Designing a minibinder against a glyoxalase-like domain-containing protein

The target was a glyoxalase-like domain-containing protein from Alphaproteobacteria, possibly just one domain of it: MIDYVSGELGLDHMLWAVPDLDEGSALFSAATGVTPGKGGSHAGFGTRNTLASLGDQLYFEVISVDPAQENFRERAERIGRLAAPEMHTFGIRGAGLEAYRDTARALGIDASDPVYMTRMRDDGVKLQWRSIYVSDPVWGDMIPFLIDWMDSPHPCEVTPKGLTMLEFAALHPRADELREIYGKLGVRVPVRRAVTPGFLLRLDTPKGEVLLT

The starting design was a minibinder of 68 residues: MIVKKIEKKMTIDFGDKGYKAEIEIIEGMPVIIDVTPSSDDDEDDEEEREEIFEEVIELVEEELEEEQ

Computed backbone of the complex, before any changes:
């Protein structure tokens, strides 16, 4: 069994992008039997989300354009153009933000400096975290961002439960090259060869096994 | 479609070349194609694996057209 989650650079969450958040969350609920709970808005980034737990230190994110914001980032613009839901990208968890940034840059991947963000939960708990965001003209969303939750409680603790991840994999026609990049970055998500780039997420749900691509 | 199904799983034996291909078809396309050596071979045969991968795509497309 692959250990996706434990330790530095373990899988933290994956993102399922949808044209409309309410409709996408409702479609997910109908298919799985689990309704994602309210998440937040990414002020200045143009997105908002709903969330569901996948177990300890792991969660699922439904993400869409936040209509209350003007789109400030290329990601929000791409999501706004979607005709149908699709797996979008994933994040890994760790505190070594500068090391990840430097490793990514040494591989020719654009990587931000640490970006600090906060969110207030409805119960009054302040969440804070830092992230390294990446971009690459060849690999696009296949390279994960890094998130450090600092001393915040992890979102999996309060988001709706009932889902278990059976498999998560990056899909790419140049799978061997991508897998080598993942190895150099310390990313443990498997890479499988496929005709088109994307992701595969298999979930065990109250309504049976569900596959998202 | 928001929820996908693996519609078909196939294995193609290229025993004359020392490979096998395992294929998963998800609602027609796209197709996941895992080409692996049949035995512990030199990984420097990347060019041969590429040839097998391309051949599998053609065989799968032909198979799907005949089923229509």
């Amino acid at each position: 069994m692959i250990d996706y989650v434990s330790g530095e650079l373990g899988l933290d969450h994956m993102l399922w992008a949808v044209p409309d958040l309410d409709e996408g969350s409702a479609l997910f609920s109908a298919a799985t039997g689990v309704t994602p709970g309210k998440g937040g808005s990414h002020a200045g980034f143009g997105t908002r989300n709903t969330l569901a737990s996948l177990g300890d230190q792991l969660y699922f994110e439904v993400i869409s354009v936040d209509p209350a914001q003007e789109n400030f980032r290329e990601r929000a613009e791409r999501i706004g153009r979607l005709a149908a839901p699709e797996m979008h990208t994933f994040g890994i968890r760790g505190a070594g933000l500068e090391a990840y940034r430097d490793t990514a840059r040494a591989l020719g991947i654009d990587a931000s400096d640490p970006v600090y963000m906060t969110r207030m939960r409805d119960d009054g708990v302040k969440l804070q975290w830092r992230s390294i965001y990446v971009s690459d003209p060849v690999w696009g969303d296949m390279i994960p961002f890094l998130i450090d939750w600092m001393d915040s409680p992890h979102p999996c603790e309060v988001t709706p439960k009932g889902l278990t991840m059976l498999e998560f994999a990056a899909l790419h026609p140049r799978a061997d090259e991508l897998r080598e990049i993942y190895g150099k970055l310390g990313v443990r998500v498997p890479v499988r060869r496929a005709v088109t780039p994307g992701f595969l997420l298999r979930l065990d749900t109250p309504k049976g096994e569900v596959l998202l691509t | 479609m928001i929820v996908k199904k693996i519609e078909k799983k196939m294995t193609i034996d290229f025993g004359d070349k020392g490979y096998k291909a395992e294929i998963e078809i998800i609602e027609g396309m796209p197709v996941i194609i895992d080409v692996t050596p049949s035995s512990d071979d030199d990984e420097d045969d990347e060019e041969e694996r590429e040839e097998i991968f391309e051949e599998v795509i053609e065989l799968v497309e032909e198979e799907l057209e005949e089923e229509q």

Every structure and outcome described here came from a computer prediction, and none from a measurement at the bench.

The site had a greasy part and a charged part. In the starting design, binder Ile2 lay against target Trp16, Leu27 and Pro85, binder Val3 met target Val210, and binder Lys4 made a backbone hydrogen bond with target Leu211. The binder's third strand paired with the target's backbone, Val31 with target Val195 and Ile33 with target Arg193. Binder Glu24 and Asp34 formed salt bridges with target Arg192. The binder's helix set Arg49 against target Asp176, Glu50 and Phe53 against target Arg193, and Ile57 against target Val195.

The first round tried K5W+E24Y+I57Y, and predicted binding was far weaker than for the starting design. The variant could not be placed reliably on the target. Tyrosine at binder position 24 removed a negative charge facing target Arg192, while bulky rings replaced Lys5, which had grazed target Leu211, and Ile57, which had rested on target Val195. Any of these could have done the harm, and all were dropped.

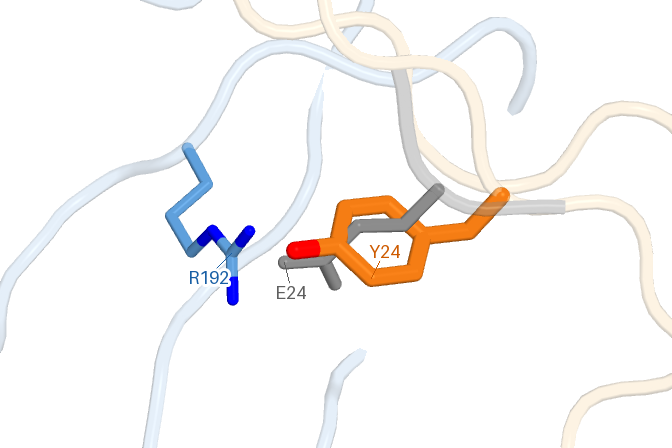
E24Y is shown beside target Arg192, with the old side chain in gray, the new one in orange and the target in blue. Dashes in these pictures mark polar contacts in a single prediction; the discussion ignores those that don't recur across predictions.

Round two, V31A+E50Q, was computed to be favorable, and the result became the best design so far. Binder Ala31 kept the backbone hydrogen bond with target Val195 but gave up the packing there, and Gln50 only brushed target Pro173 and Arg193, where glutamate had made a salt bridge to the arginine. Meanwhile binder Phe53 gained contact with target Pro173. The helix may have settled more comfortably, though neither swap could be credited alone.

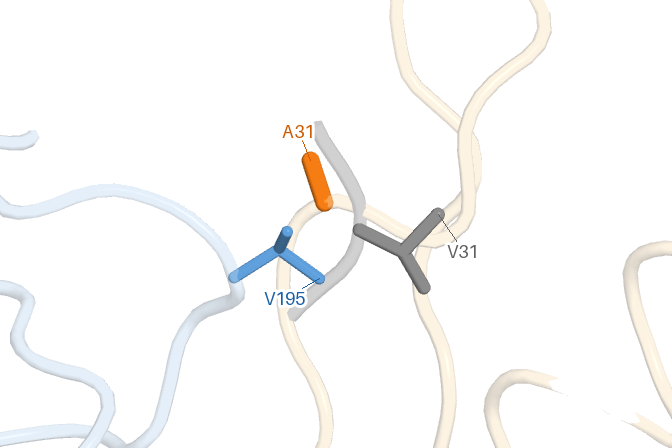
The binder swap V31A is shown next to target Val195.

Next came I2V+V3F+I32G, which was predicted to be severely damaging and was discarded. Binder Phe3 reached a broad hydrophobic patch that included target Trp16, Leu27 and Phe28, but Val2 lost touch with target Leu27. Gly32 had no side chain to lay on target Leu171 and Arg192, and binder Ala31 lost its backbone bond to target Val195. A flexible glycine may have loosened the strand by more than the new ring could repay.

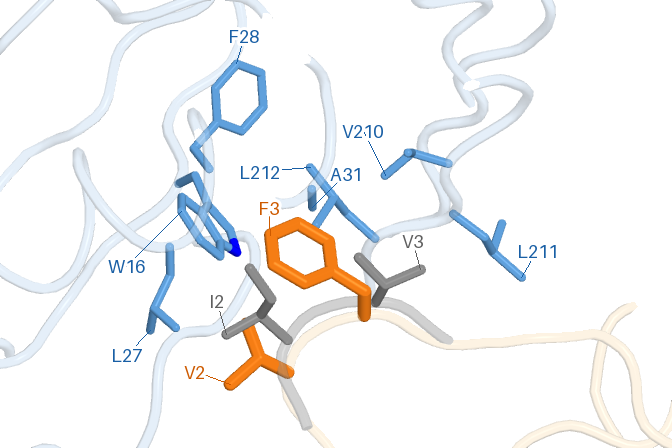
V3F and I2V are shown among target Trp16, Leu27, Phe28, Val210 and their neighbors.

With V3L+E27N in round four, predicted binding was weaker, and the pair was not kept. Binder position 27 had no lasting contact with the target before or after. Leu3 left target Val210 and took over the backbone bond to target Leu211 from binder Lys4, while binder Met1 bonded to target Pro85 and Thr213. The binder's N-terminal segment seemed to have slipped by one residue, perhaps into a poorer alignment.

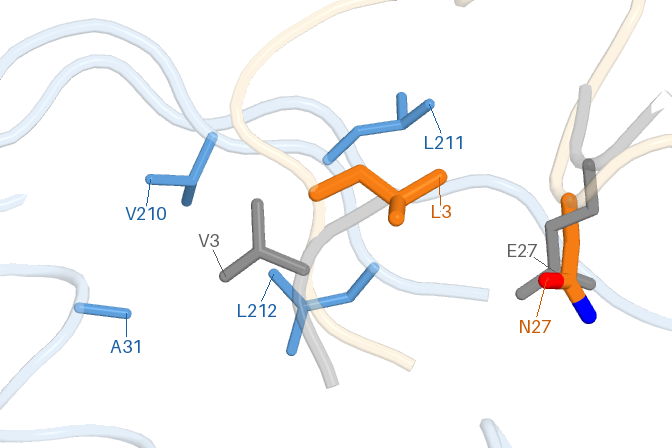
V3L and E27N are shown with target Ala31, Val210, Leu211 and Leu212.

Round five combined I2K+D34E+I57A and was computed to be unfavorable. Binder Lys2 abandoned the patch around target Trp16, as might be expected of a charge facing a greasy surface, and binder Met1 moved in. Glu34 preserved the salt bridge with target Arg192, but the short Ala57 scarcely reached target Val195. Lost hydrophobic packing was a plausible cause, and the round-two design stayed in place.

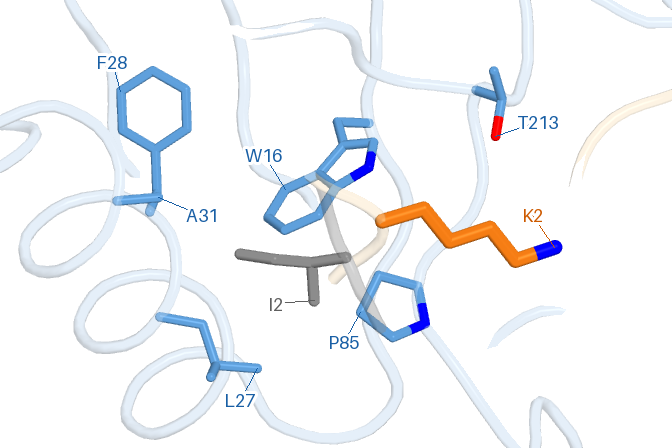
I2K is shown with target Trp16, Leu27, Phe28 and Pro85.

In round six, K20V+M29K+I33V was predicted to be advantageous, and all three swaps were carried forward. Binder positions 20 and 29 made no stable contact with the target in either form. Val33, a branched residue that suits a strand much as isoleucine does, kept the backbone bond with target Arg193. Binder Phe53 gained packing against target Val195, but otherwise the contacts did little to explain the improvement.

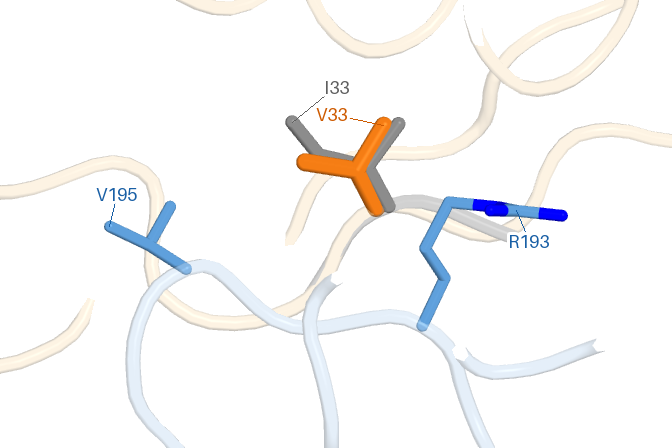
I33V is shown alongside target Arg193 and Val195.

D40E+I57A followed, and predicted binding fell far below that of the best design so far. Binder position 40, in a loop, had no regular partner on the target with either acid. Ala57 again lost most of the contact with target Val195. The N-terminal segment also shifted, with binder Val3 leaving target Val210 and Lys4 losing its backbone bond to target Leu211. The missing bulk at position 57 was the more direct suspect, but both swaps were set aside.

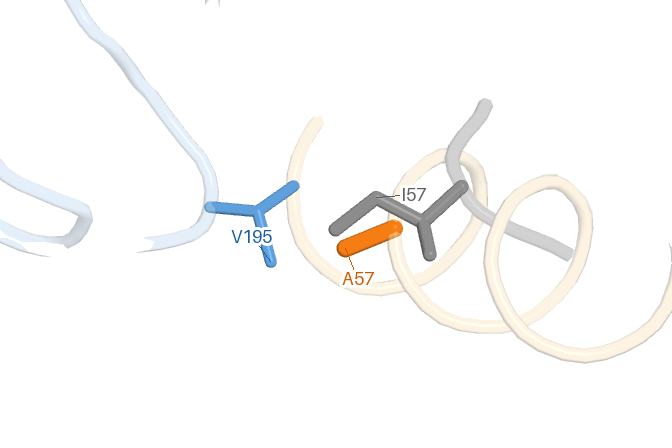
I57A is shown facing target Val195.

Round eight, I26Y+V33R, was computed to be strongly unfavorable, and no trustworthy arrangement of the complex emerged. Binder Ile26 had made only glancing contact with target Leu211, and Val33 had paired with the backbone of target Arg193. Arginine at 33 would have brought positive charge near target Arg192 and Arg193, and tyrosine at 26 might have crowded its surroundings. Both explanations remained guesses, and neither swap was kept.

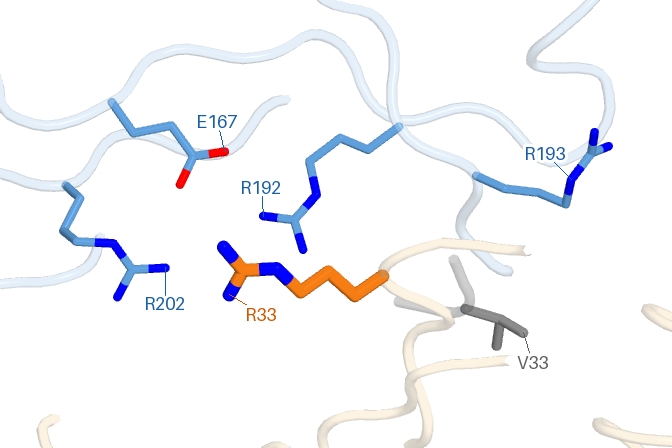
V33R is shown on the earlier design's pose, near target Glu167, Arg192, Arg193 and Arg202.

In round nine, I2V+I26M+V33I made predicted binding stronger, and this became the best design so far. Binder Val2 held on to target Trp16 and Leu27 while letting go of Pro85. Met26 lightly touched target Leu211 and Thr213, and position 33 returned to isoleucine with its backbone bond to target Arg193 intact. All three positions stayed hydrophobic, but no contact clearly accounted for the gain.

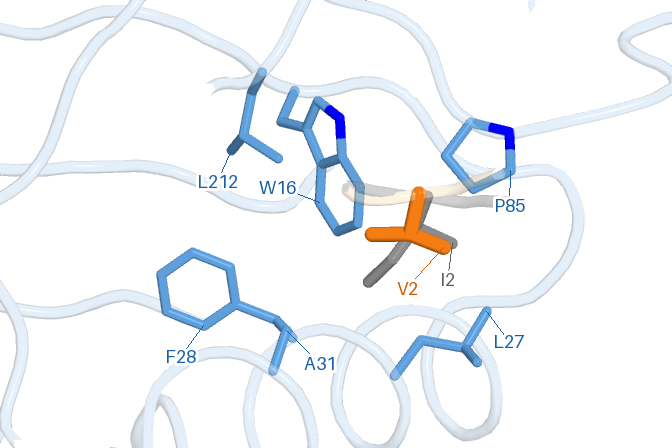
I2V is shown with target Trp16, Leu27, Pro85 and nearby residues.

Round ten tried P30I+D40E, which was predicted to be highly damaging and was rejected. Binder Pro30 had skimmed target Val195, whereas Ile30 skimmed target Leu171 and Thr213, and binder Phe53 lost its packing on target Val195. Glu40 again found no steady partner. The proline may have helped position the third strand, although D40E had now appeared in two poor variants and could not be cleared.

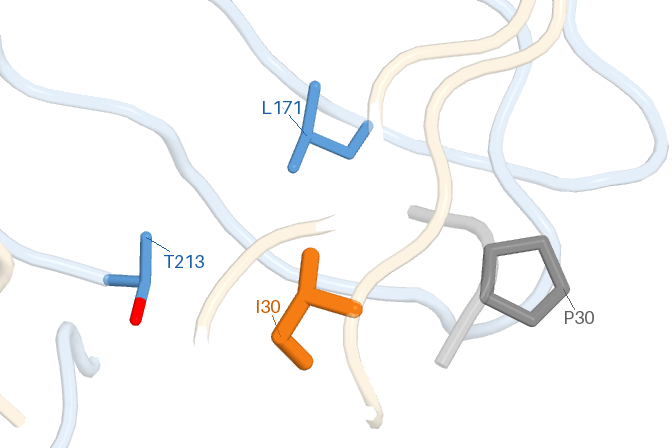
P30I is shown near target Leu171 and Thr213, with the old binder laid onto the new pose.

For V2I+I57R, in round eleven, predicted binding was much weaker. Binder Ile2 kept target Trp16 and Leu27 and added target Ala31 and Leu212, and Arg57 still lay against target Val195, so the contacts showed no obvious loss. One possibility was that a long, charged side chain made a poor substitute for isoleucine against a nonpolar valine. The round-nine design was retained.

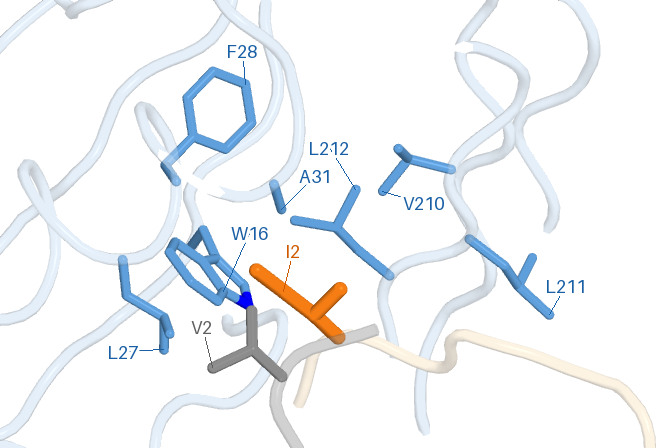
V2I is shown among target Trp16, Leu27, Ala31 and Leu212.

Round twelve, V2I+M26I+I57R, was also computed to be very unfavorable against the best design so far. Binder Ile2 spread further, onto target Phe28, and Ile26 sat against target Leu211 more fully than methionine had. Arg57 stayed on target Val195. The extra packing did not rescue the combination, a reminder that touching more of the target need not improve a prediction.

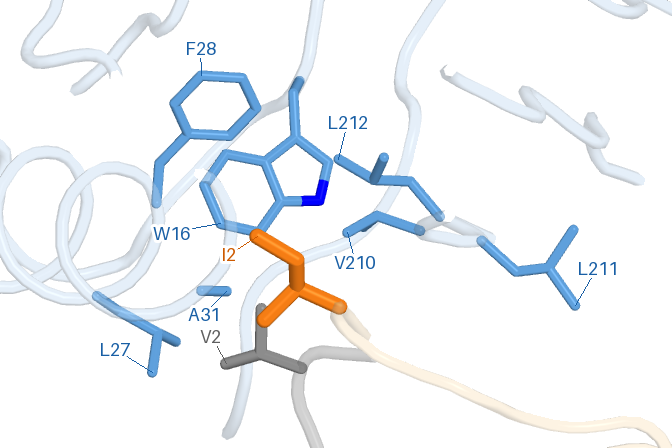
V2I is shown with target Trp16, Leu27, Phe28, Leu211 and their neighbors.

Then came M26P+A31P, predicted to be severely damaging, with the binder's position left uncertain. Binder Ala31 had been hydrogen bonded to the backbone of target Val195, and Met26 had lain near target Leu211 and Thr213. Proline lacks an amide hydrogen and fits poorly within strands, so these swaps could have disrupted the pairing with the target, the binder's own sheet, or both. They were dropped.

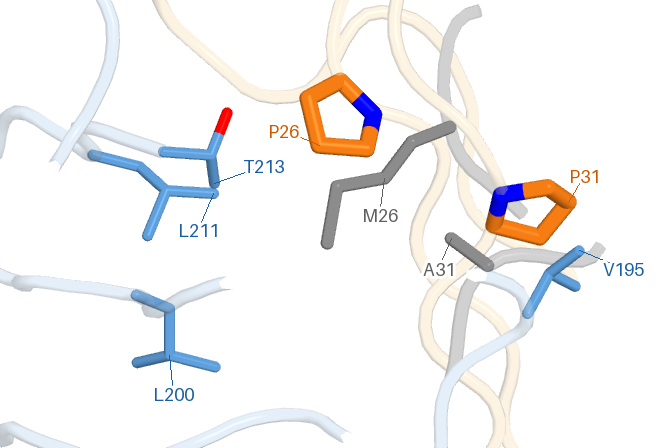
The binder swaps A31P and M26P are shown with target Val195, Leu200, Leu211 and Thr213.

In round fourteen, E24Y+I33K+D34F left predicted binding far weaker, and there was no dependable model of the complex. Binder Glu24 and Asp34 had both formed salt bridges with target Arg192, which neutral rings could not do. Lysine at 33 added positive charge where the strand had paired with target Arg193. The charge match was probably spoiled, and the variant was abandoned.

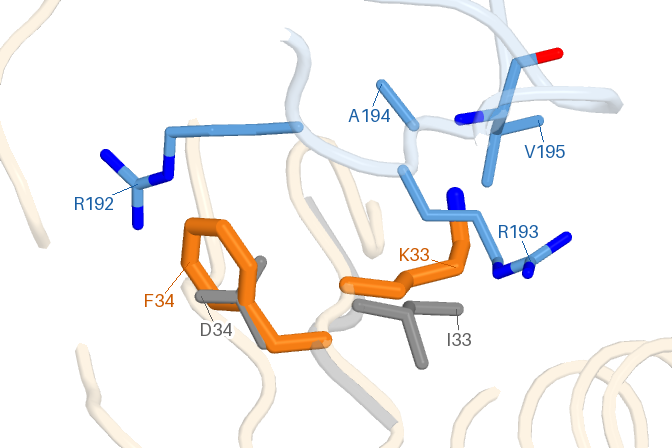
D34F and I33K are shown on the earlier design's pose, beside target Arg192, Arg193, Ala194 and Val195.

P30V+R49Q, in round fifteen, was computed to be strongly unfavorable. Binder Gln49 traded the salt bridge with target Asp176 for a hydrogen bond to target Arg193, and Val30 settled on target Thr213. New contacts appeared, including a salt bridge from binder Glu46 to target Arg179, but binder Lys4 lost its packing on target Leu211 and Thr213. Binder Phe53 also left target Val195, as it had when Pro30 was replaced before, again suggesting a positioning role for the proline. Neither swap was adopted.

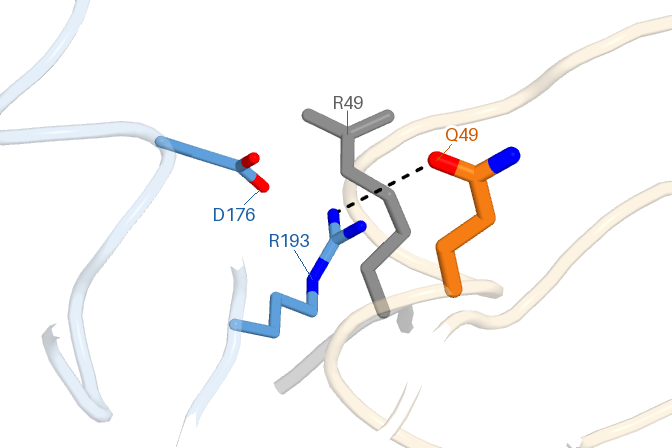
R49Q is shown with target Asp176 and Arg193.

Round sixteen tried V2I+E66K, which was predicted to be tolerated, with essentially no change, so the best design so far stood. Binder Ile2 added target Ala31 and Pro85 to its contacts, and helix position 66 engaged the target steadily with neither charge. Unless the two swaps offset each other, isoleucine at 2 was harmless, which pointed to I57R as the likely problem in rounds eleven and twelve.

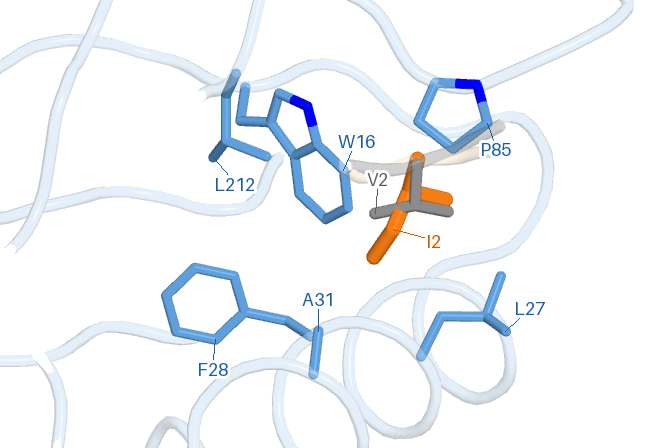
V2I is shown beside target Trp16, Leu27, Ala31 and Pro85.

In round seventeen, E24I+D34S+Q50A was predicted to be highly damaging, and the binder found no convincing placement. The swaps removed both acids facing target Arg192, along with the hydrogen bond that binder Gln50 by then made to target Arg193. Every variant that lost Glu24 had fared this way, though always with other swaps present.

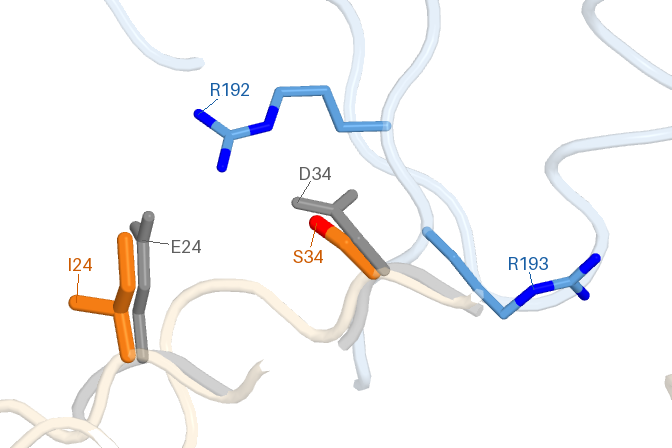
D34S and E24I are shown on the earlier design's pose, next to target Arg192 and Arg193.

The overall best was the design from round nine: MVVKKIEKKMTIDFGDKGYVAEIEIMEGKPAIIDVTPSSDDDEDDEEERQEIFEEVIELVEEELEEEQ

It differed from the start by I2V+K20V+I26M+M29K+V31A+E50Q. Its predicted binding was far stronger than that of the starting design, and its interface was modelled with confidence.

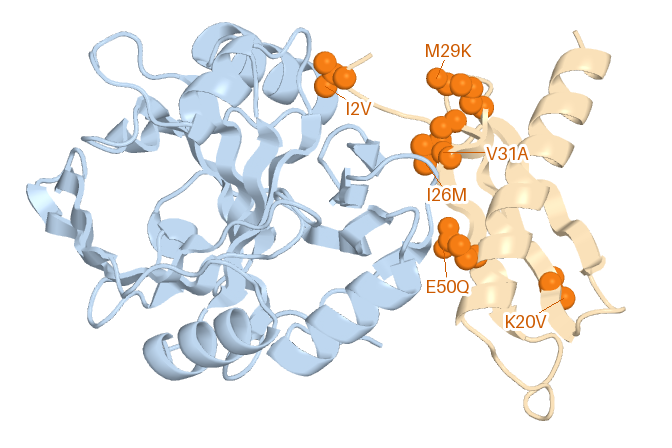
The whole final complex is shown with the target in pale blue, the binder in pale orange and the side chains that differ from the start as orange spheres.

Taken together, the predictions favored a binder that paired with the target's backbone, through position 4 at target Leu211 and positions 31 and 33 at target Val195 and Arg193. Around that pairing they favored nonpolar side chains: valine or isoleucine at 2 for target Trp16 and Leu27, valine at 3 for target Val210, isoleucine at 32 for target Leu171, and Phe53 and Ile57 over target Val195. For the charged part, they favored acids at 24 and 34 facing target Arg192, arginine at 49 facing target Asp176, and glutamine at 50 beside target Arg193.

Because swaps always came in groups, the cautions about single positions were inferences. The predictions went against designs that put a positive charge at binder position 2, 33 or 57, shrank Ile57, removed the acids facing target Arg192, replaced Pro30, or introduced glycine or new prolines into the strands. They favored modest changes that left the backbone pairing intact.